# Designing a minibinder against FliW

The target is the flagellar assembly factor FliW from Jeotgalibacillus.

Target sequence: MQTKYHGEIELDKISIITFDEGIPGFPNHKSFVLLPIEQDIAFSVLQSTDEPGIAFIIVNPFDFKPDYEVDIPDHVVAALEIERPDQVEIFTILTVHSPFENTTANLQAPVVVNIIKRKAKQLIINDSSYTPKHSIFKPKHLPVQEGK

Starting binder sequence: NSIRQEAQPSLTPEEYIERAKRLIRMFFEARREGDSDIYIGFILYSIKFALNPVAYLMGFPAEDLLAIVDDNIDDEEGLLRAMEELAEEVARQ

Predicted starting complex, target first:
Amino acid sequence: MQTKYHGEIELDKISIITFDEGIPGFPNHKSFVLLPIEQDIAFSVLQSTDEPGIAFIIVNPFDFKPDYEVDIPDHVVAALEIERPDQVEIFTILTVHSPFENTTANLQAPVVVNIIKRKAKQLIINDSSYTPKHSIFKPKHLPVQEGK
Amino acid sequence: NSIRQEAQPSLTPEEYIERAKRLIRMFFEARREGDSDIYIGFILYSIKFALNPVAYLMGFPAEDLLAIVDDNIDDEEGLLRAMEELAEEVARQ
């Protein structure tokens, strides 16, 4: 299949993750794969198997916010067939900016993945303590001078 | 009701430091090879992300660990040496 960032790849069905309700804004895209960038690199790509141009840069929010928490509602636990907490991995979708240090993460809408059952859902958290545009890097800029 | 889920560190502080050292070598190699600014950015911020769990688990100020990277951004040997010193501090508790 064709991908946005990895060129042409061979799919193995064990790598497919199903979003039974799609992703908000993409309700008809229900089949995705997690593609690593490289070993040890914290960022990954959530790539649609149906449309090469639909891909999201994702990261585990603990990597930049160790105190992050999400309450998974019972209906989502049931829908994702979650039986144990160790079946769950959490990601956040990034909005990549230039310069890269201005990149933000949507802490209001984590992606919950059952890594055993290969089912996922993007939640919407109504907790006002989290923002959809969380800065994950401290901006590297000097006080305004000489063209910054 | 709900099941509370939180992101939890999956490695020890020492293992995160070893990951950071591997990423540091990748970072300087990518710069020498003239790789894209985006790829180099992924590596740089993966270094910083490896140090966040170390700070959290050890109770260090995260800003101090991240400053080590920034202060040594052009000195591969200096940055690797700083990671070894951090590993020694972690071993002392």

All structures and outcomes here are computed predictions, not experimental measurements.

## Along binder helices 2 and 3

What does I38K do in binder helix 2, where isoleucine only grazes target F100? The substitution is predicted to be advantageous, and this variant becomes the parent sequence. K38 makes no steady target contact, and binder M26 loses its packing against target E38. The contacts do not explain the gain, though lysine may suit a largely exposed position.

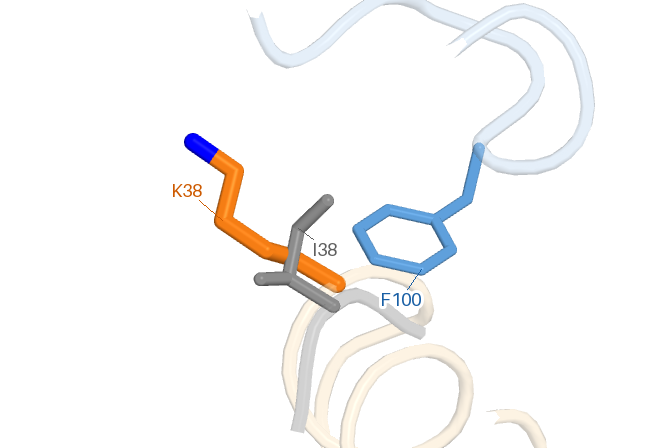
I38K beside target F100, with the old side chain gray, the new one orange and target residues blue. Only one of the repeated predictions is pictured each time, with dashes for its possible hydrogen bonds; only those that persist from model to model count as bonds in the text.

How does P53N fare, replacing a helix 2 proline that rests against target F62 and D63? The modelled interaction gets stronger, so N53 joins K38 in the parent sequence. Its amide hydrogen-bonds to D63, which proline cannot do, and this plausibly helps. Contacts also rearrange near the binder's N-terminus: I3 gains packing on target P85, while A7 lets go of target Y68.

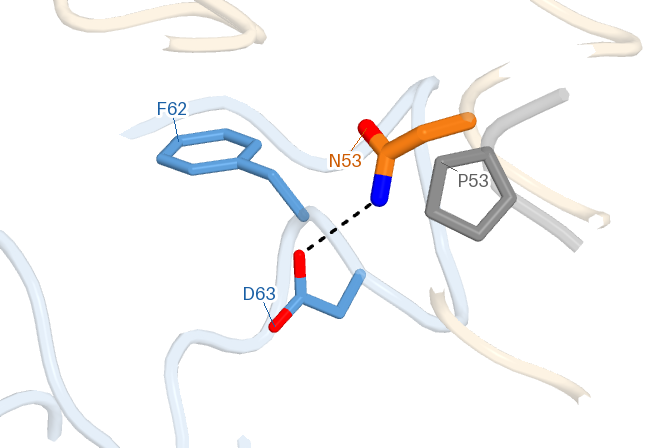
P53N with target F62 and D63.

Does L66I matter in binder helix 3, where leucine packs against target F137? It is predicted to be damaging, and L66 stays. Isoleucine has no steady target contact, and binder Y45 loses touch with target I136. Branching closer to the backbone probably leaves the side chain less able to reach the aromatic ring.

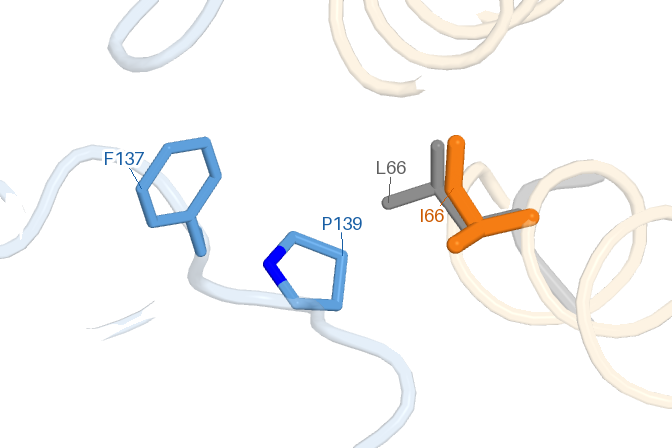
L66I with target F137 and P139.

## Binder helix 2 and the N-terminal strand

What happens with S46Q, at a helix 2 serine that packs on target I41 and hydrogen-bonds to the backbone of A42? The modelled interaction gets much weaker, and the parent sequence is kept. No reliable binding arrangement emerges, so new contacts cannot be assigned. Glutamine may be too long for a site so close to the target backbone.

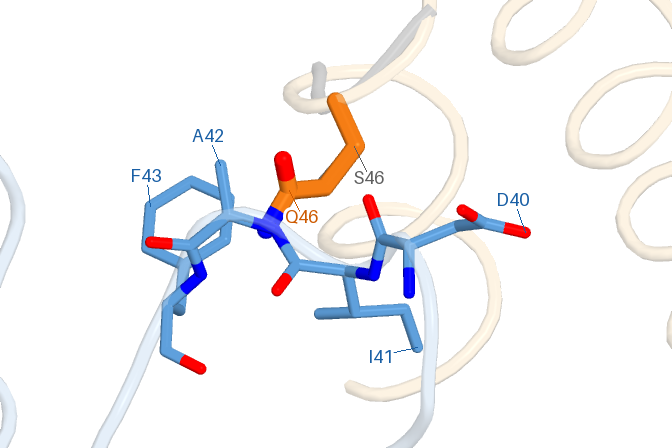
S46Q laid onto the parent's pose, with target D40, I41, A42 and F43.

What about I3K in the binder's strand, where isoleucine pairs backbone to backbone with target I72 and packs on V77, I82 and P85? It is predicted to be tolerated, with no real change, and is not carried forward. Lysine only brushes target V70 and I72. The contacts do not explain why losing both pairing and packing costs so little.

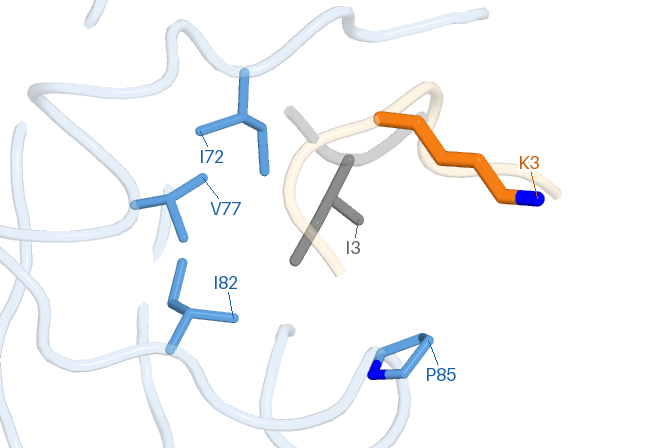
I3K with target I72, V77, I82 and P85.

How does D37E affect a helix 2 position that has no steady target contact? The predicted effect is damaging, so D37 remains. The longer glutamate just reaches target S98, P99 and F100, while binder N1 loses a backbone hydrogen bond to target D74. A carboxylate may gain nothing from approaching this partly nonpolar patch, but the cause is uncertain.

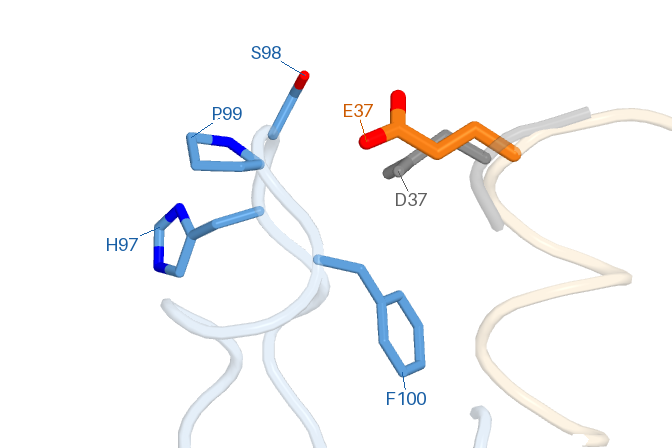
D37E with target H97, S98, P99 and F100.

What follows from S46E, which puts an acid in place of the serine touching target I41 and A42? This variant is predicted to be highly damaging and is dropped. Glutamate packs on target I41, A42 and F43 and hydrogen-bonds to the backbone of the latter two, but the binder shifts, and its R4, A7 and R19 lose packing. As with glutamine, extra bulk seems to disturb the fit.

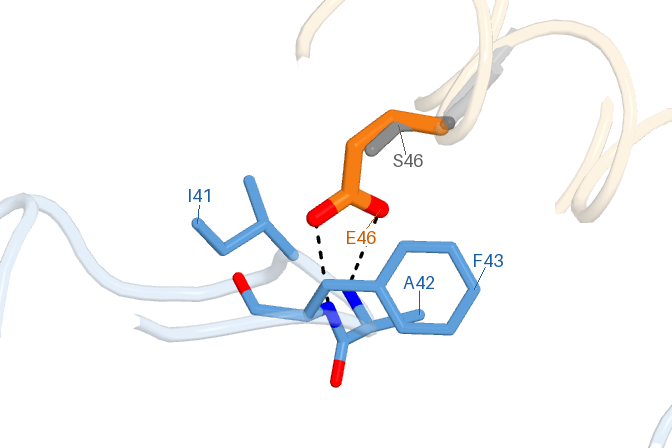
S46E with target I41, A42 and F43, the old binder laid onto the new pose.

## Around target residues I37 to F43

Where does F42M lead, given that this helix 2 phenylalanine packs among target I37, F43, I57 and F100? The modelled interaction stays about the same, and the parent keeps F42. Methionine reaches the same partners, while binder K38 and Y39 gain packing on target F100 and I41, respectively. A long, flexible nonpolar chain can apparently stand in for the ring.

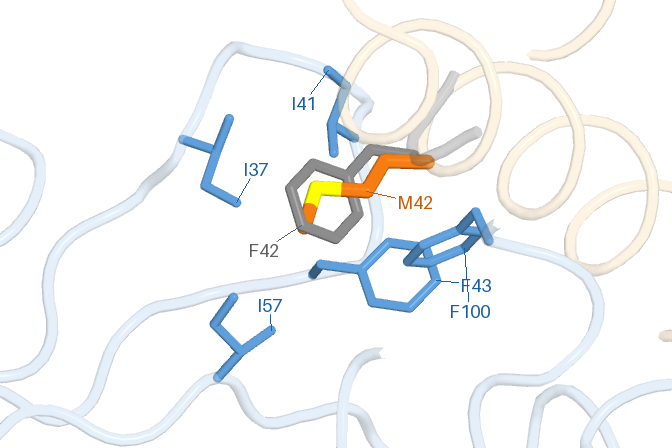
F42M with target I37, I41, F43, I57 and F100.

How does L23Y play out in binder helix 1, where leucine lies against target D40? The modelled interaction becomes far weaker, and L23 is retained. Tyrosine packs on target D40 and I41 and hydrogen-bonds to the D40 backbone, but binder Y39 loses its hydrogen bond to target E38. The larger ring may crowd this loop, outweighing its own new contacts.

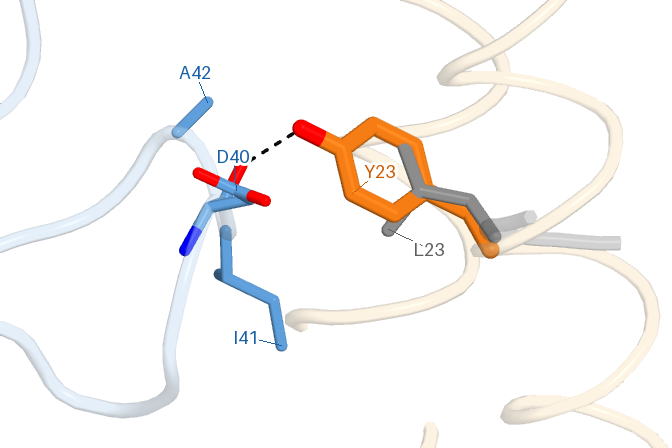
L23Y with target D40, I41 and A42.

What comes of R19Y, replacing a helix 1 arginine that packs on target D40 and forms a salt bridge with it? The prediction is severely damaging, so the parent sequence stands. The variant finds no convincing position on the target. Tyrosine cannot supply the positive charge, which suggests that the salt bridge helps locate the binder.

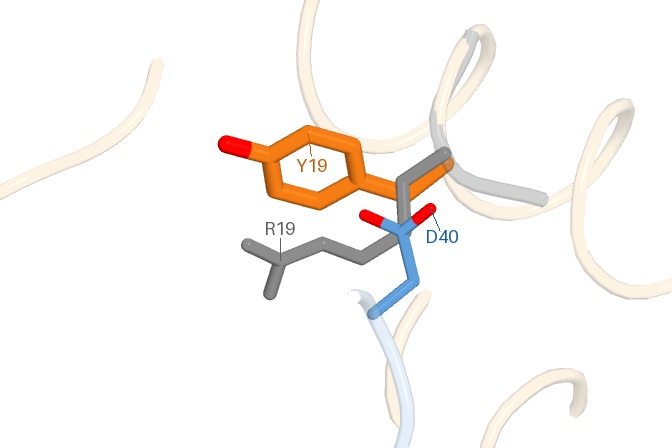
R19Y laid onto the parent's pose, with target D40.

What is the effect of Y45K, where the helix 2 tyrosine lies against target F43, F100, I136 and F137? The modelled interaction weakens sharply, and the substitution is discarded. Lysine still touches the phenylalanines but not I136. Binder K38 also loses target V96, and binder Y39 its bond to target E38. Placing a charge among these nonpolar groups is probably costly.

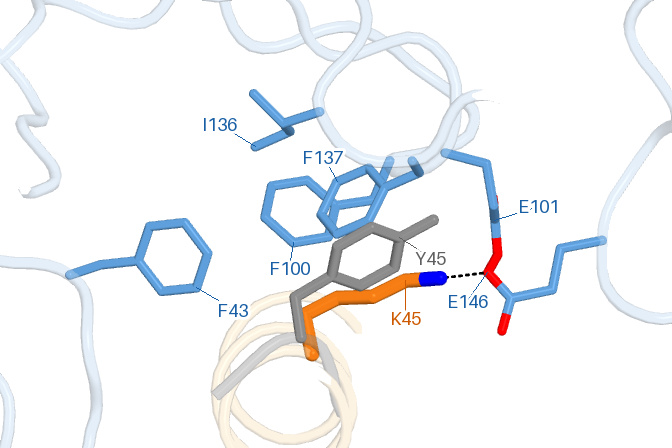
Y45K with target F43, F100, E101, I136, F137 and E146.

How does F42L compare, again changing the ring seated among target I37, F43, I57 and F100? It is predicted to be very damaging and is not kept. Leucine holds on to I57 alone from that pocket and meets target Y5, as do binder S36, K38 and Y39. Since methionine is tolerated, reach and shape seem to matter more than aromaticity.

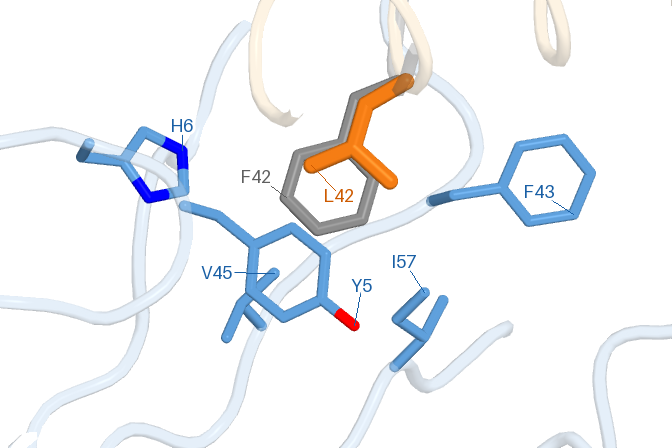
F42L with target Y5, H6, F43, V45 and I57, the old binder laid onto the new pose.

What does R19A do, trimming the arginine paired with target D40 to a methyl group? The modelled interaction is much weaker, and R19 stays. The binder adopts a different pose, with A19 against target F100. Both a large and a small uncharged replacement upset placement, pointing to the salt bridge as an anchor.

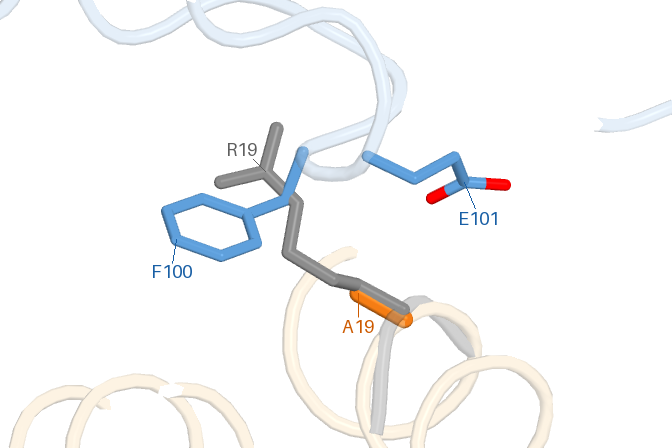
R19A with target F100 and E101, the old binder laid onto the new pose.

## The middle of binder helix 2

What results from Y45S, which removes the ring touching target F43, F100, I136 and F137? This substitution is predicted to be tolerated but brings no gain, so Y45 remains. Serine contacts only F43, and binder A7 loses target P66. The ring thus appears dispensable, and lysine's penalty more likely reflects its long, charged chain than the lost packing.

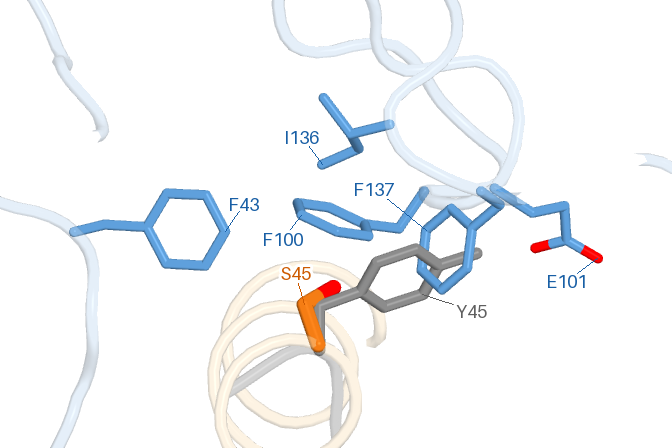
Y45S with target F43, F100, E101, I136 and F137.

How does F49M turn out, at a phenylalanine surrounded by target A42, F43, V59, D63, F64, I136 and F137? It is predicted to be advantageous and enters the parent sequence. Methionine gives up A42 and I136 but keeps the rest. Its flexibility may let it settle into this mostly hydrophobic pocket with less strain, although contacts alone cannot show that.

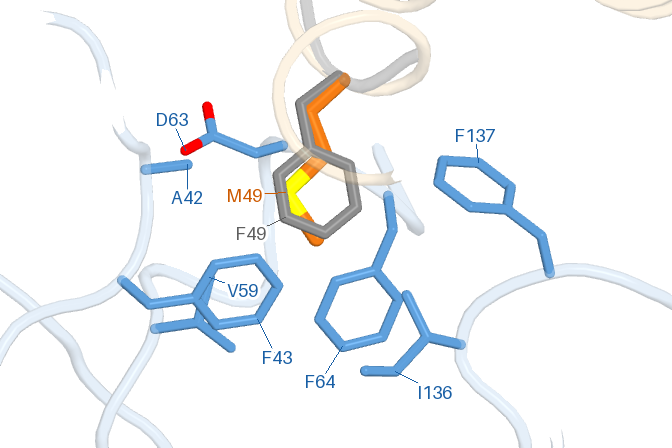
F49M with target A42, F43, V59, D63, F64, I136 and F137.

What happens when S46N puts a short amide in place of the serine packed on target I41 and bonded to the A42 backbone? The modelled interaction gets far weaker, and S46 is kept. Asparagine preserves both contacts, yet the binder shifts, with its I3, A7 and L23 losing packing on target I82, P66 and I41, respectively. Even a modest enlargement seems too much here.

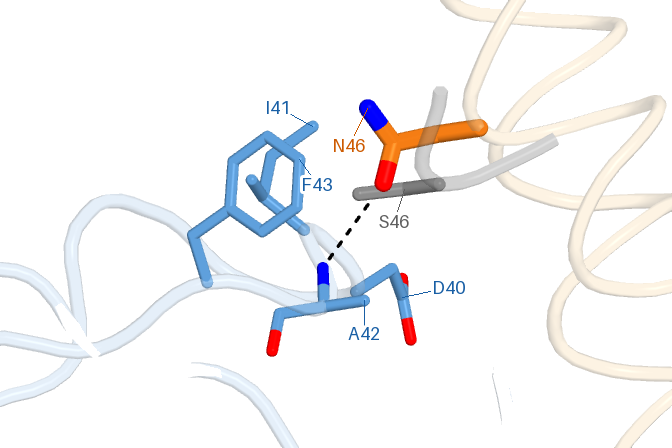
S46N with target D40, I41, A42 and F43.

## The interface as a whole

The best design combines I38K, P53N and F49M. Its predicted interaction is much stronger than the starting binder's, and its interface is modelled with confidence.

Final binder sequence: NSIRQEAQPSLTPEEYIERAKRLIRMFFEARREGDSDKYIGFILYSIKMALNNVAYLMGFPAEDLLAIVDDNIDDEEGLLRAMEELAEEVARQ

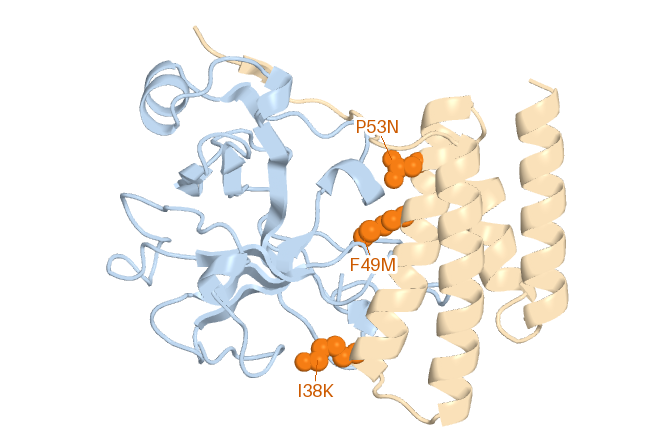
The final complex, with the target pale blue, the binder pale orange and side chains that differ from the start as orange spheres.

The predictions favor a hydrophobic center on binder helix 2: phenylalanine or methionine at 42, facing target I37, F43, I57 and F100, and methionine at 49, facing target F43, V59, F64 and F137. Between them, binder position 46 is best left as a small serine bonded to the target A42 backbone.

Around this center, they favor binder R19 paired with target D40, N53 bonded to target D63, L66 against target F137, and lysine over isoleucine at 38. The binder's strand pairs with target V70 and I72, although position 3 tolerates lysine. Binder position 45 accepts tyrosine or serine.

The binder changes predicted to be most damaging are enlarging S46, removing the charge at 19, and placing leucine at 42, lysine at 45 or tyrosine at 23. Glutamate at 37 and isoleucine at 66 are also disfavored.